Interviewer: This site mixes greasy side chains with charged ones, across strands, loops and helices. A binder has to cover the first kind without stranding the second away from water. The target is a MoaD/ThiS family protein from Alphaproteobacteria, possibly a single domain of it: MRLVFLGKFGELAPESLHSPALPDGVRTLADLKGWIARQSPPLGRAMALTTTRVAVNQALVRDLSHPVAAGDEIAFLPPMSGG

The starting binder is a nanobody: QVQLVESGGGLVQPGGSLRLSCAASGFTLSDGENSWVRQAPGEGFEWVSSIDSGGNIEDGDSAKGRFTTSRDDAKNTLYLQMSNLQPEDTGVYYCATLYEVSPGPYRLSWGQGTQVTVSS

Folding the sequences together gives this model.
Amino acid sequence: MRLVFLGKFGELAPESLHSPALPDGVRTLADLKGWIARQSPPLGRAMALTTTRVAVNQALVRDLSHPVAAGDEIAFLPPMSGG
Amino acid sequence: QVQLVESGGGLVQPGGSLRLSCAASGFTLSDGENSWVRQAPGEGFEWVSSIDSGGNIEDGDSAKGRFTTSRDDAKNTLYLQMSNLQPEDTGVYYCATLYEVSPGPYRLSWGQGTQVTVSS
Repeated sequence: MRLVFLGKFGELAPESLHSPALPDGVRTLADLKGWIARQSPPLGRAMALTTTRVAVNQALVRDLSHPVAAGDEIAFLPPMSGG
Repeated sequence: QVQLVESGGGLVQPGGSLRLSCAASGFTLSDGENSWVRQAPGEGFEWVSSIDSGGNIEDGDSAKGRFTTSRDDAKNTLYLQMSNLQPEDTGVYYCATLYEVSPGPYRLSWGQGTQVTVSS
């Protein structure tokens, strides 16, 4: 799978997180976020403390039960607007 | 139809400068959040900088002090002025924009990228 970390998330993401194999037991965005937090606790904390927007294959999704697959491109975007 | 086209890449020597452009059509860049992202050979995507609808800019560590992001709303074009380029800046530079398909979901669109090569 391909992971893209924009904004502050990009500065916290280790290089090993860019193209991981789909981890065992990861089926949803919620599972994936939990796995990411175990790989990089600073990134996991940053994603928990802010409104994190997630795009799956270029479409923003709101539901963390959304499925993930090995071929997916998933982008994590922090809030940018001052509001 | 939304389209993003990057240009301005090329071969430069270490310490050189380039100005990248990202021309948008089918939507207004200032209605979205725009980013520069790069990919070095064999690496993942690295965030370079972003500019929001209000013109507020955030720079990644790789960009601070060397790269300047701007947007020309009259030309609907995003720019990246790069200076003091080093071999580690080599890669494909993409512009990306998060925008609302009204009425509908937000989309994250990518250009096809422009190659920057820094080599002596």

How should we read the results?

Designer: Every structure and binding outcome here is a computed prediction, not a measurement. Each variant is compared with the parent, the best design so far. Substitutions are always in the binder, and numbering runs sequentially along each chain, without an antibody scheme.

Interviewer: G32S with N34D, then: good idea or bad idea for binding?

Designer: Neither, really. Predicted binding holds steady, so the parent stays. Neither CDR1 position touches the target consistently, before or after. The binder's Leu108 stops packing against target Gln58, at no apparent cost.

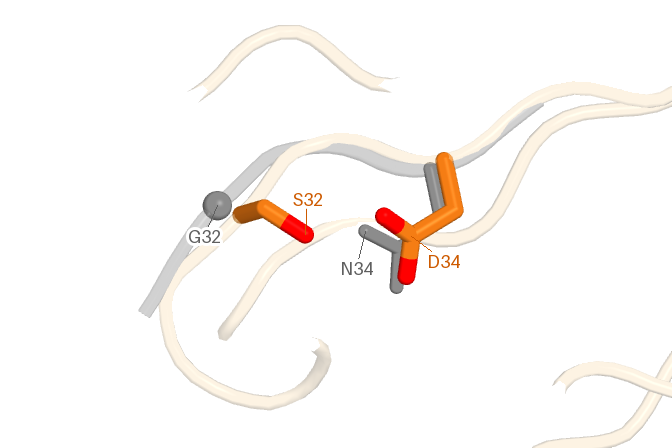
G32S and N34D, with old side chains in gray and new ones in orange; target residues, blue in these close-ups, are too distant to appear. Here and below, any dashes link polar atoms that lie close in one sampled model; the text goes by what most predictions agree on, which may be fewer bonds.

Interviewer: Is the S50M, D59E variant a stronger binder than the parent, or a weaker one?

Designer: A weaker one, by prediction. In CDR2, Met50 lies against target Met80 as Ser50 does, and Glu59, like Asp59, only grazes target Glu11. The longer methionine may crowd that spot, but the contacts don't settle the cause.

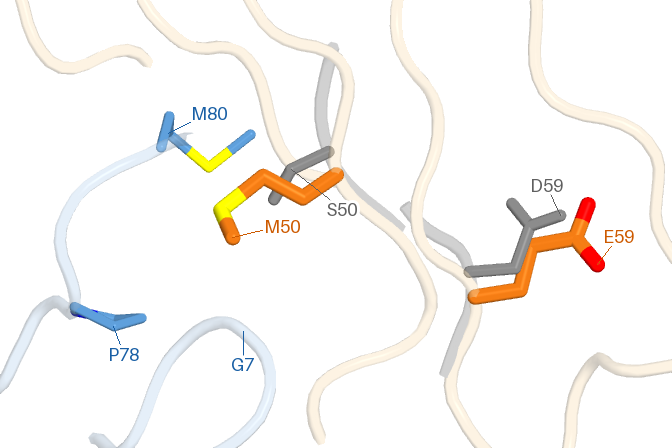
S50M and D59E, with target Gly7, Pro78 and Met80.

Interviewer: Might E33W with D52Y be expected to bind more poorly?

Designer: Yes, far poorer binding is expected, and no reliable pose emerges. In the parent, Glu33 of CDR1 forms a salt bridge with target Arg53, and both it and Asp52 of CDR2 rest against target Met80. Two large rings remove that charge pairing and may not fit.

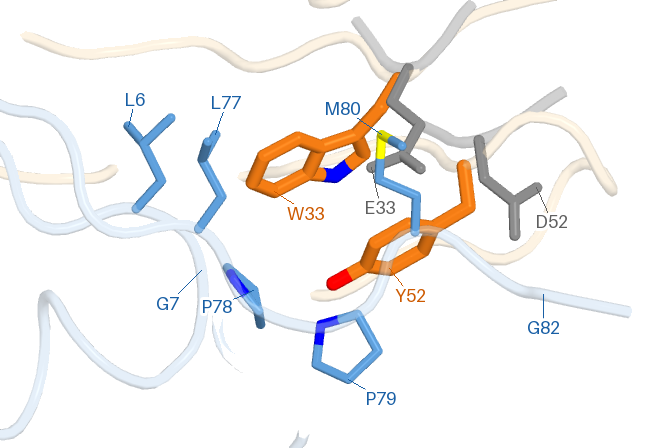
E33W and D52Y, with target residues including Leu6, Leu77 and Met80.

Interviewer: P105V with Y106W: good idea or bad?

Designer: Good idea. Predicted affinity rises, and this becomes the parent. In CDR3, Trp106 keeps the tyrosine's backbone hydrogen bond and packing with target Leu60, while position 105 has no lasting contact either way. Binder Leu108 no longer packs on target Gln58. A broader ring or a loop freed of proline might help, but I can't credit either alone.

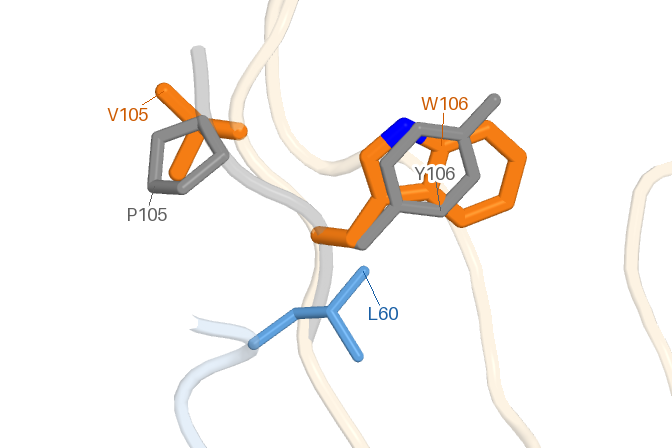
P105V and Y106W, with target Leu60.

Interviewer: Which describes L108A with S109R better, stronger or weaker?

Designer: Much weaker in the prediction, with no trustworthy pose. The parent's Leu108 covers target Ala55 and makes a backbone hydrogen bond with target Gln58, which Ser109 just brushes. Alanine would cover less, and arginine adds bulk and charge beside it. Either could unsettle CDR3.

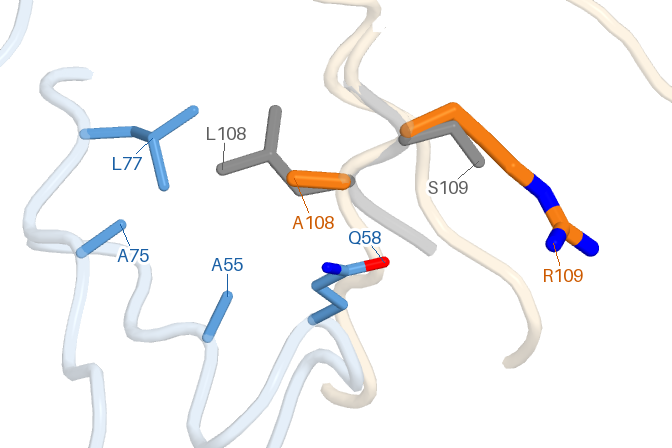
L108A and S109R laid onto the parent's pose, with target Ala55, Gln58, Ala75 and Leu77.

Interviewer: Should we expect poorer binding from E33W with E58D?

Designer: Yes, poorer binding is expected. Trp33 reaches the target's Leu6, Leu77 and Met80, and binder Leu98 now meets Met80 too, but the salt bridge to target Arg53 is gone. Asp58 also loses the glutamate's faint touch on target Ser81. The extra hydrophobic contact seems not to repay those losses.

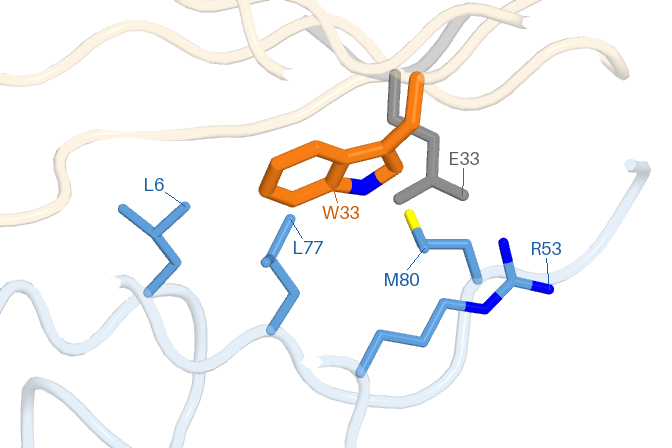
E33W, with target Leu6, Arg53, Leu77 and Met80.

Interviewer: Is S35A with R107K a good idea?

Designer: A bad one. Predicted binding drops sharply, and the pose is uncertain. The parent's Ser35, in CDR1, skims target Leu6, while Arg107, in CDR3, lies against target Gln58. Lysine keeps the charge but lacks arginine's flat guanidinium, and alanine drops a hydroxyl. Either small difference could matter.

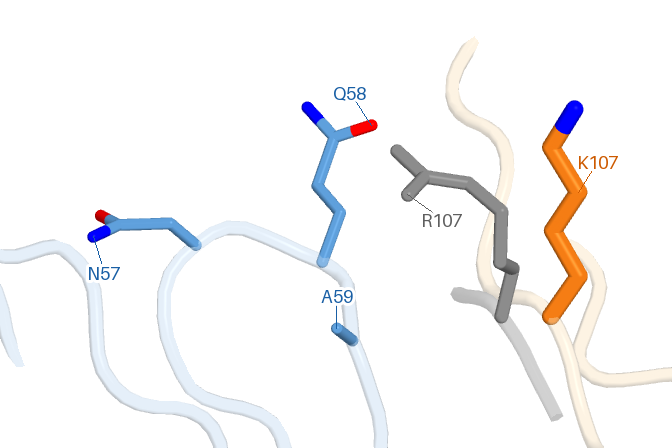
R107K laid onto the parent's pose, with target Asn57, Gln58 and Ala59.

Interviewer: And E33S with R107T, a stronger binder or a weaker one?

Designer: A far weaker one is predicted, again without a dependable pose. Serine can't reproduce Glu33's salt bridge to target Arg53, and threonine offers much less surface than Arg107 presents to target Gln58. Two separate parts of the interface are probably weakened at once.

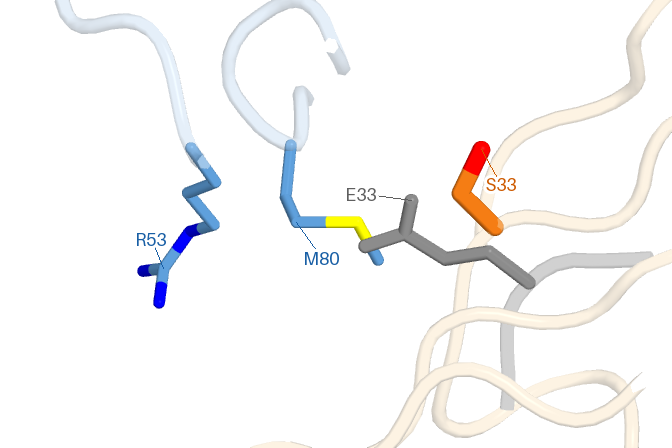
E33S, with target Arg53 and Met80.

Interviewer: Might D52S with L108I bind more poorly?

Designer: Yes, it should. Ser52 gives up the aspartate's packing on target Met80 and only grazes target Ser81. Ile108 keeps the leucine's contacts with target Ala55 and Gln58 and adds target Leu77. That points toward position 52, though isoleucine's branching next to the backbone could also be a strain.

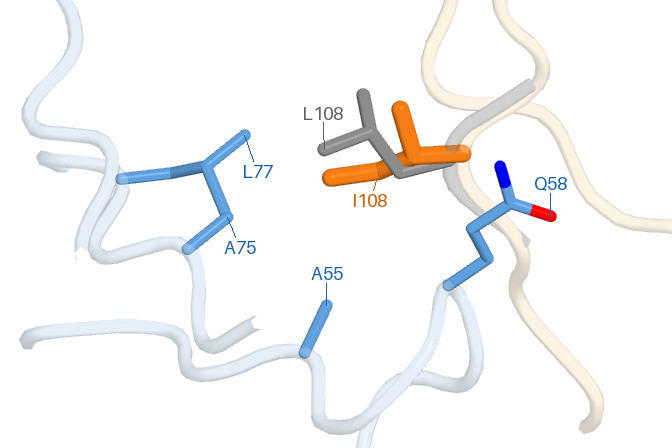
L108I, with target Ala55, Gln58, Ala75 and Leu77.

Interviewer: I51H with L98Y: good or bad for binding?

Designer: Bad. Modelled binding falls steeply, and no pose is convincing. The parent's Leu98, in CDR3, makes a hydrophobic contact with target Leu77, where tyrosine may be too large. Ile51 hardly reaches target Met80, but it usually helps fill a nanobody's core, so histidine could disturb the fold.

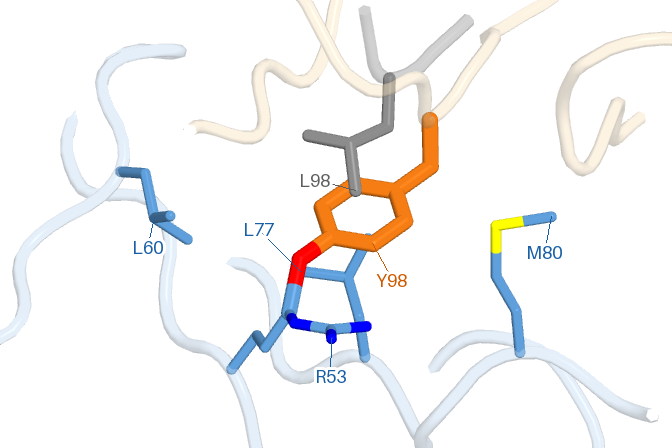
L98Y, with target Arg53, Leu60, Leu77 and Met80.

Interviewer: Stronger or weaker with D52N and N56S?

Designer: Neither; it is predicted to bind equivalently, and the parent stays. Asn52 sits against target Met80 as aspartate does, suggesting that shape matters more than charge here. Position 56, also in CDR2, trades a light touch on target Gly82 for equally light ones on Met80 and Ser81.

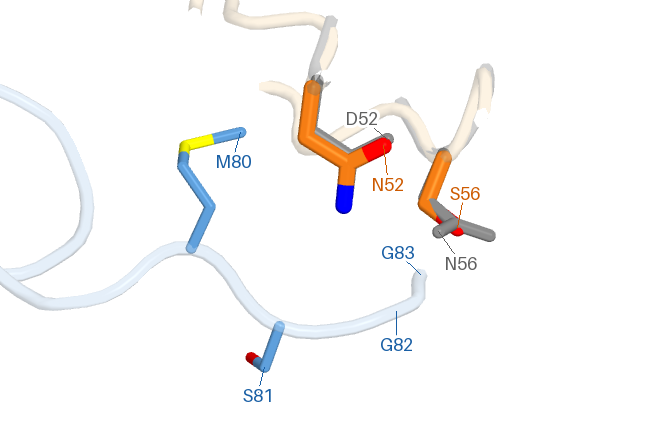
D52N and N56S, with target Met80, Ser81, Gly82 and Gly83.

Interviewer: Would you expect E33Y with S35M to bind more poorly?

Designer: Yes, much more poorly. Met35 packs against target Leu6, which serine only skims, and binder Leu98 gains target Met80. Tyr33 keeps its contact with Met80 but has no salt bridge to target Arg53. Once more, added packing seems a poor trade for that charge pair, though methionine may also crowd the site.

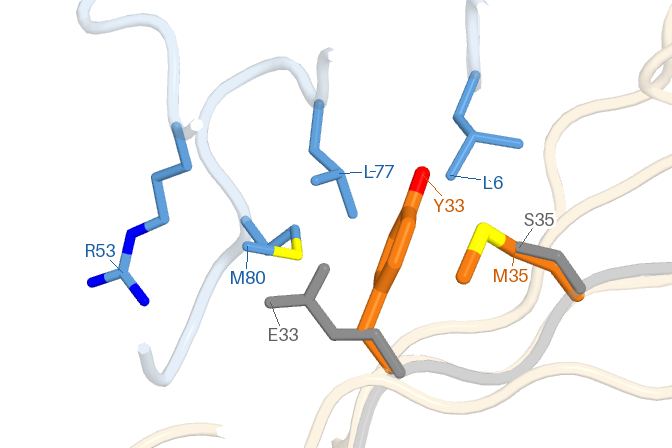
E33Y and S35M, with target Leu6, Arg53, Leu77 and Met80.

Interviewer: S35G with E58F: good idea or bad?

Designer: Bad idea; predicted binding drops a long way, with no settled pose. The parent's Ser35 and Glu58 only brush target Leu6 and Ser81, respectively, so lost contacts explain little. Glycine may loosen the binder's strand, or phenylalanine may suit the target's polar tail poorly.

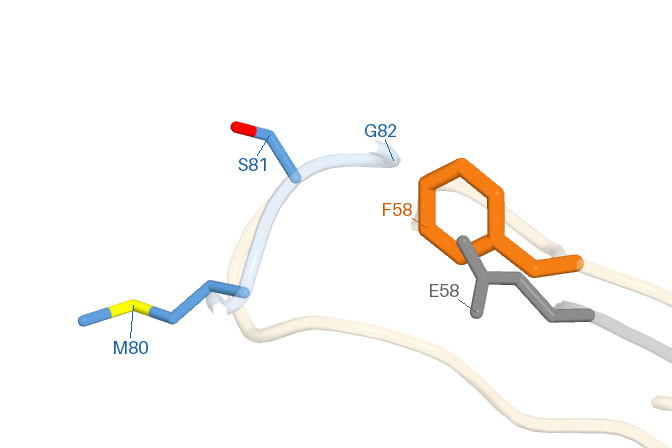
E58F, with target Met80, Ser81 and Gly82.

Interviewer: Is D59N with W106F stronger than the parent, or weaker?

Designer: Neither in the prediction, so it isn't carried forward. Phe106 preserves the backbone hydrogen bond and packing with target Leu60, and position 59 stays clear of the target. Binder Glu58 gains a hydrogen bond to the backbone of target Ser81, while binder Lys64 comes near the like-charged target Lys8. Those may offset each other.

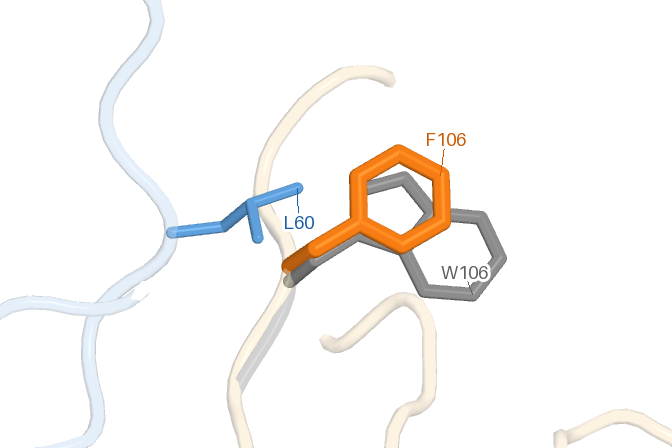
W106F, with target Leu60.

Interviewer: Might I51H with L108K bind more poorly?

Designer: Yes, far poorer binding is expected, and the pose can't be trusted. Lysine would put a charge where Leu108 covers the small, nonpolar target Ala55. But His51, replacing an isoleucine at the fringe of target Met80, also appears in the L98Y variant, so it could account for both drops.

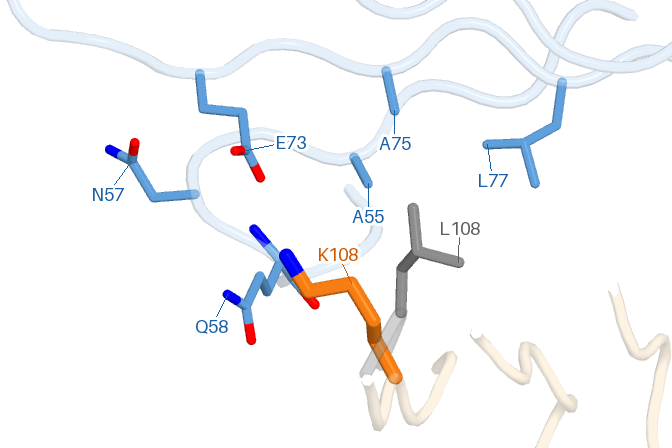
L108K laid onto the parent's pose, with target residues including Ala55, Gln58, Glu73 and Leu77.

Interviewer: T28S with Y99H: good idea or bad?

Designer: Good idea. Computed affinity rises, and this is the new parent. Neither position 28 in CDR1 nor 99 in CDR3 holds a contact with the target, before or after. An effect on loop shape is possible, but the contacts don't explain the gain.

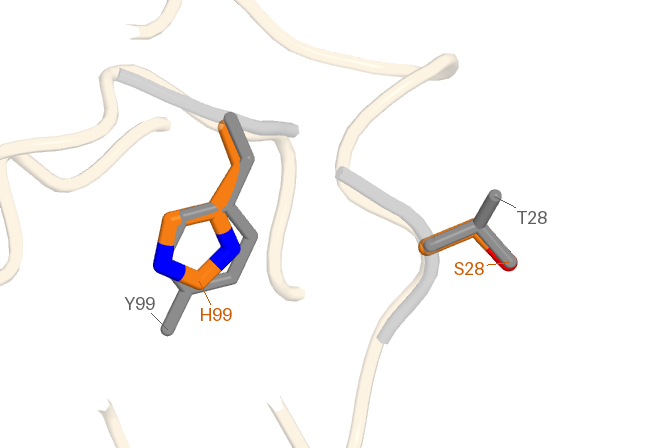
T28S and Y99H, with no target residue near enough to be drawn.

Interviewer: Which is N56S with W106Y, stronger or weaker?

Designer: Neither; predicted binding is similar, and the parent stays. Position 56 shifts its faint contacts from target Met80 and Gly83 to Ser81. Tyr106 holds target Leu60 through backbone and side chain, just as tryptophan does. That makes it doubtful that tryptophan alone causes the earlier gain.

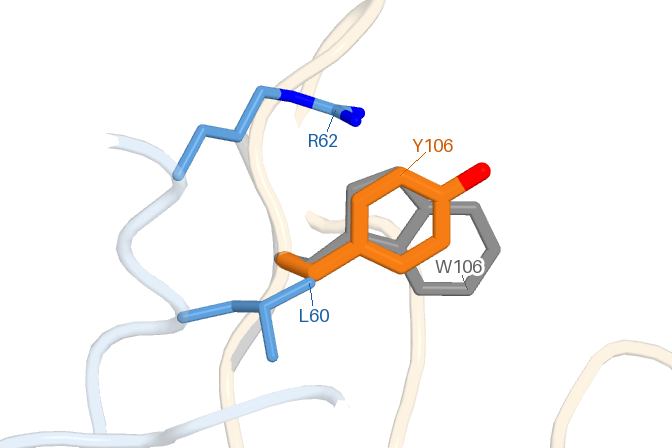
W106Y, with target Leu60 and Arg62.

Interviewer: So which design comes out best?

Designer: The one carrying T28S, Y99H, P105V and Y106W. It is predicted to bind far better than the starting nanobody, with a confidently modelled interface: QVQLVESGGGLVQPGGSLRLSCAASGFSLSDGENSWVRQAPGEGFEWVSSIDSGGNIEDGDSAKGRFTTSRDDAKNTLYLQMSNLQPEDTGVYYCATLHEVSPGVWRLSWGQGTQVTVSS

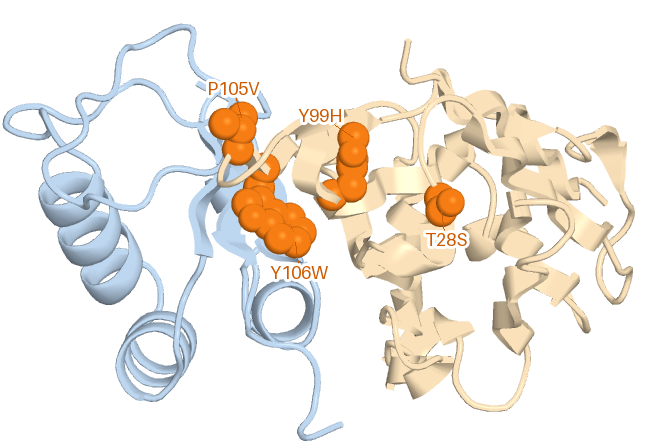
The final complex, with the target pale blue, the binder pale orange and the side chains that differ from the start as orange spheres.

Interviewer: What does this target want from a binder?

Designer: The predictions favor keeping Glu33 opposite target Arg53, since every variant without it fares worse. Around target Met80, they favor compact residues, Ser50 and aspartate or asparagine at 52, with Glu58 hydrogen bonding to target Ser81.

In CDR3, they favor Leu98 against target Leu77, and any of tryptophan, phenylalanine or tyrosine at 106 against target Leu60. Arg107 packs on and hydrogen bonds to target Gln58, and Leu108 covers target Ala55. Backbone hydrogen bonds from binder positions 104, 106 and 108 reach target Arg62, Leu60 and Gln58, respectively.

The binder's framework contributes too: Phe45 meets target Arg2 and Val4, Trp47 meets target Leu6, Gly7 and Glu11, and Trp110 meets target Val4 and Gln58. No variant tests those.

The predictions argue against trading the salt bridge for hydrophobic bulk, and against replacing the binder's Ser35, Ile51, Arg107 or Leu108. Because the substitutions come in pairs, each of those cautions remains an inference.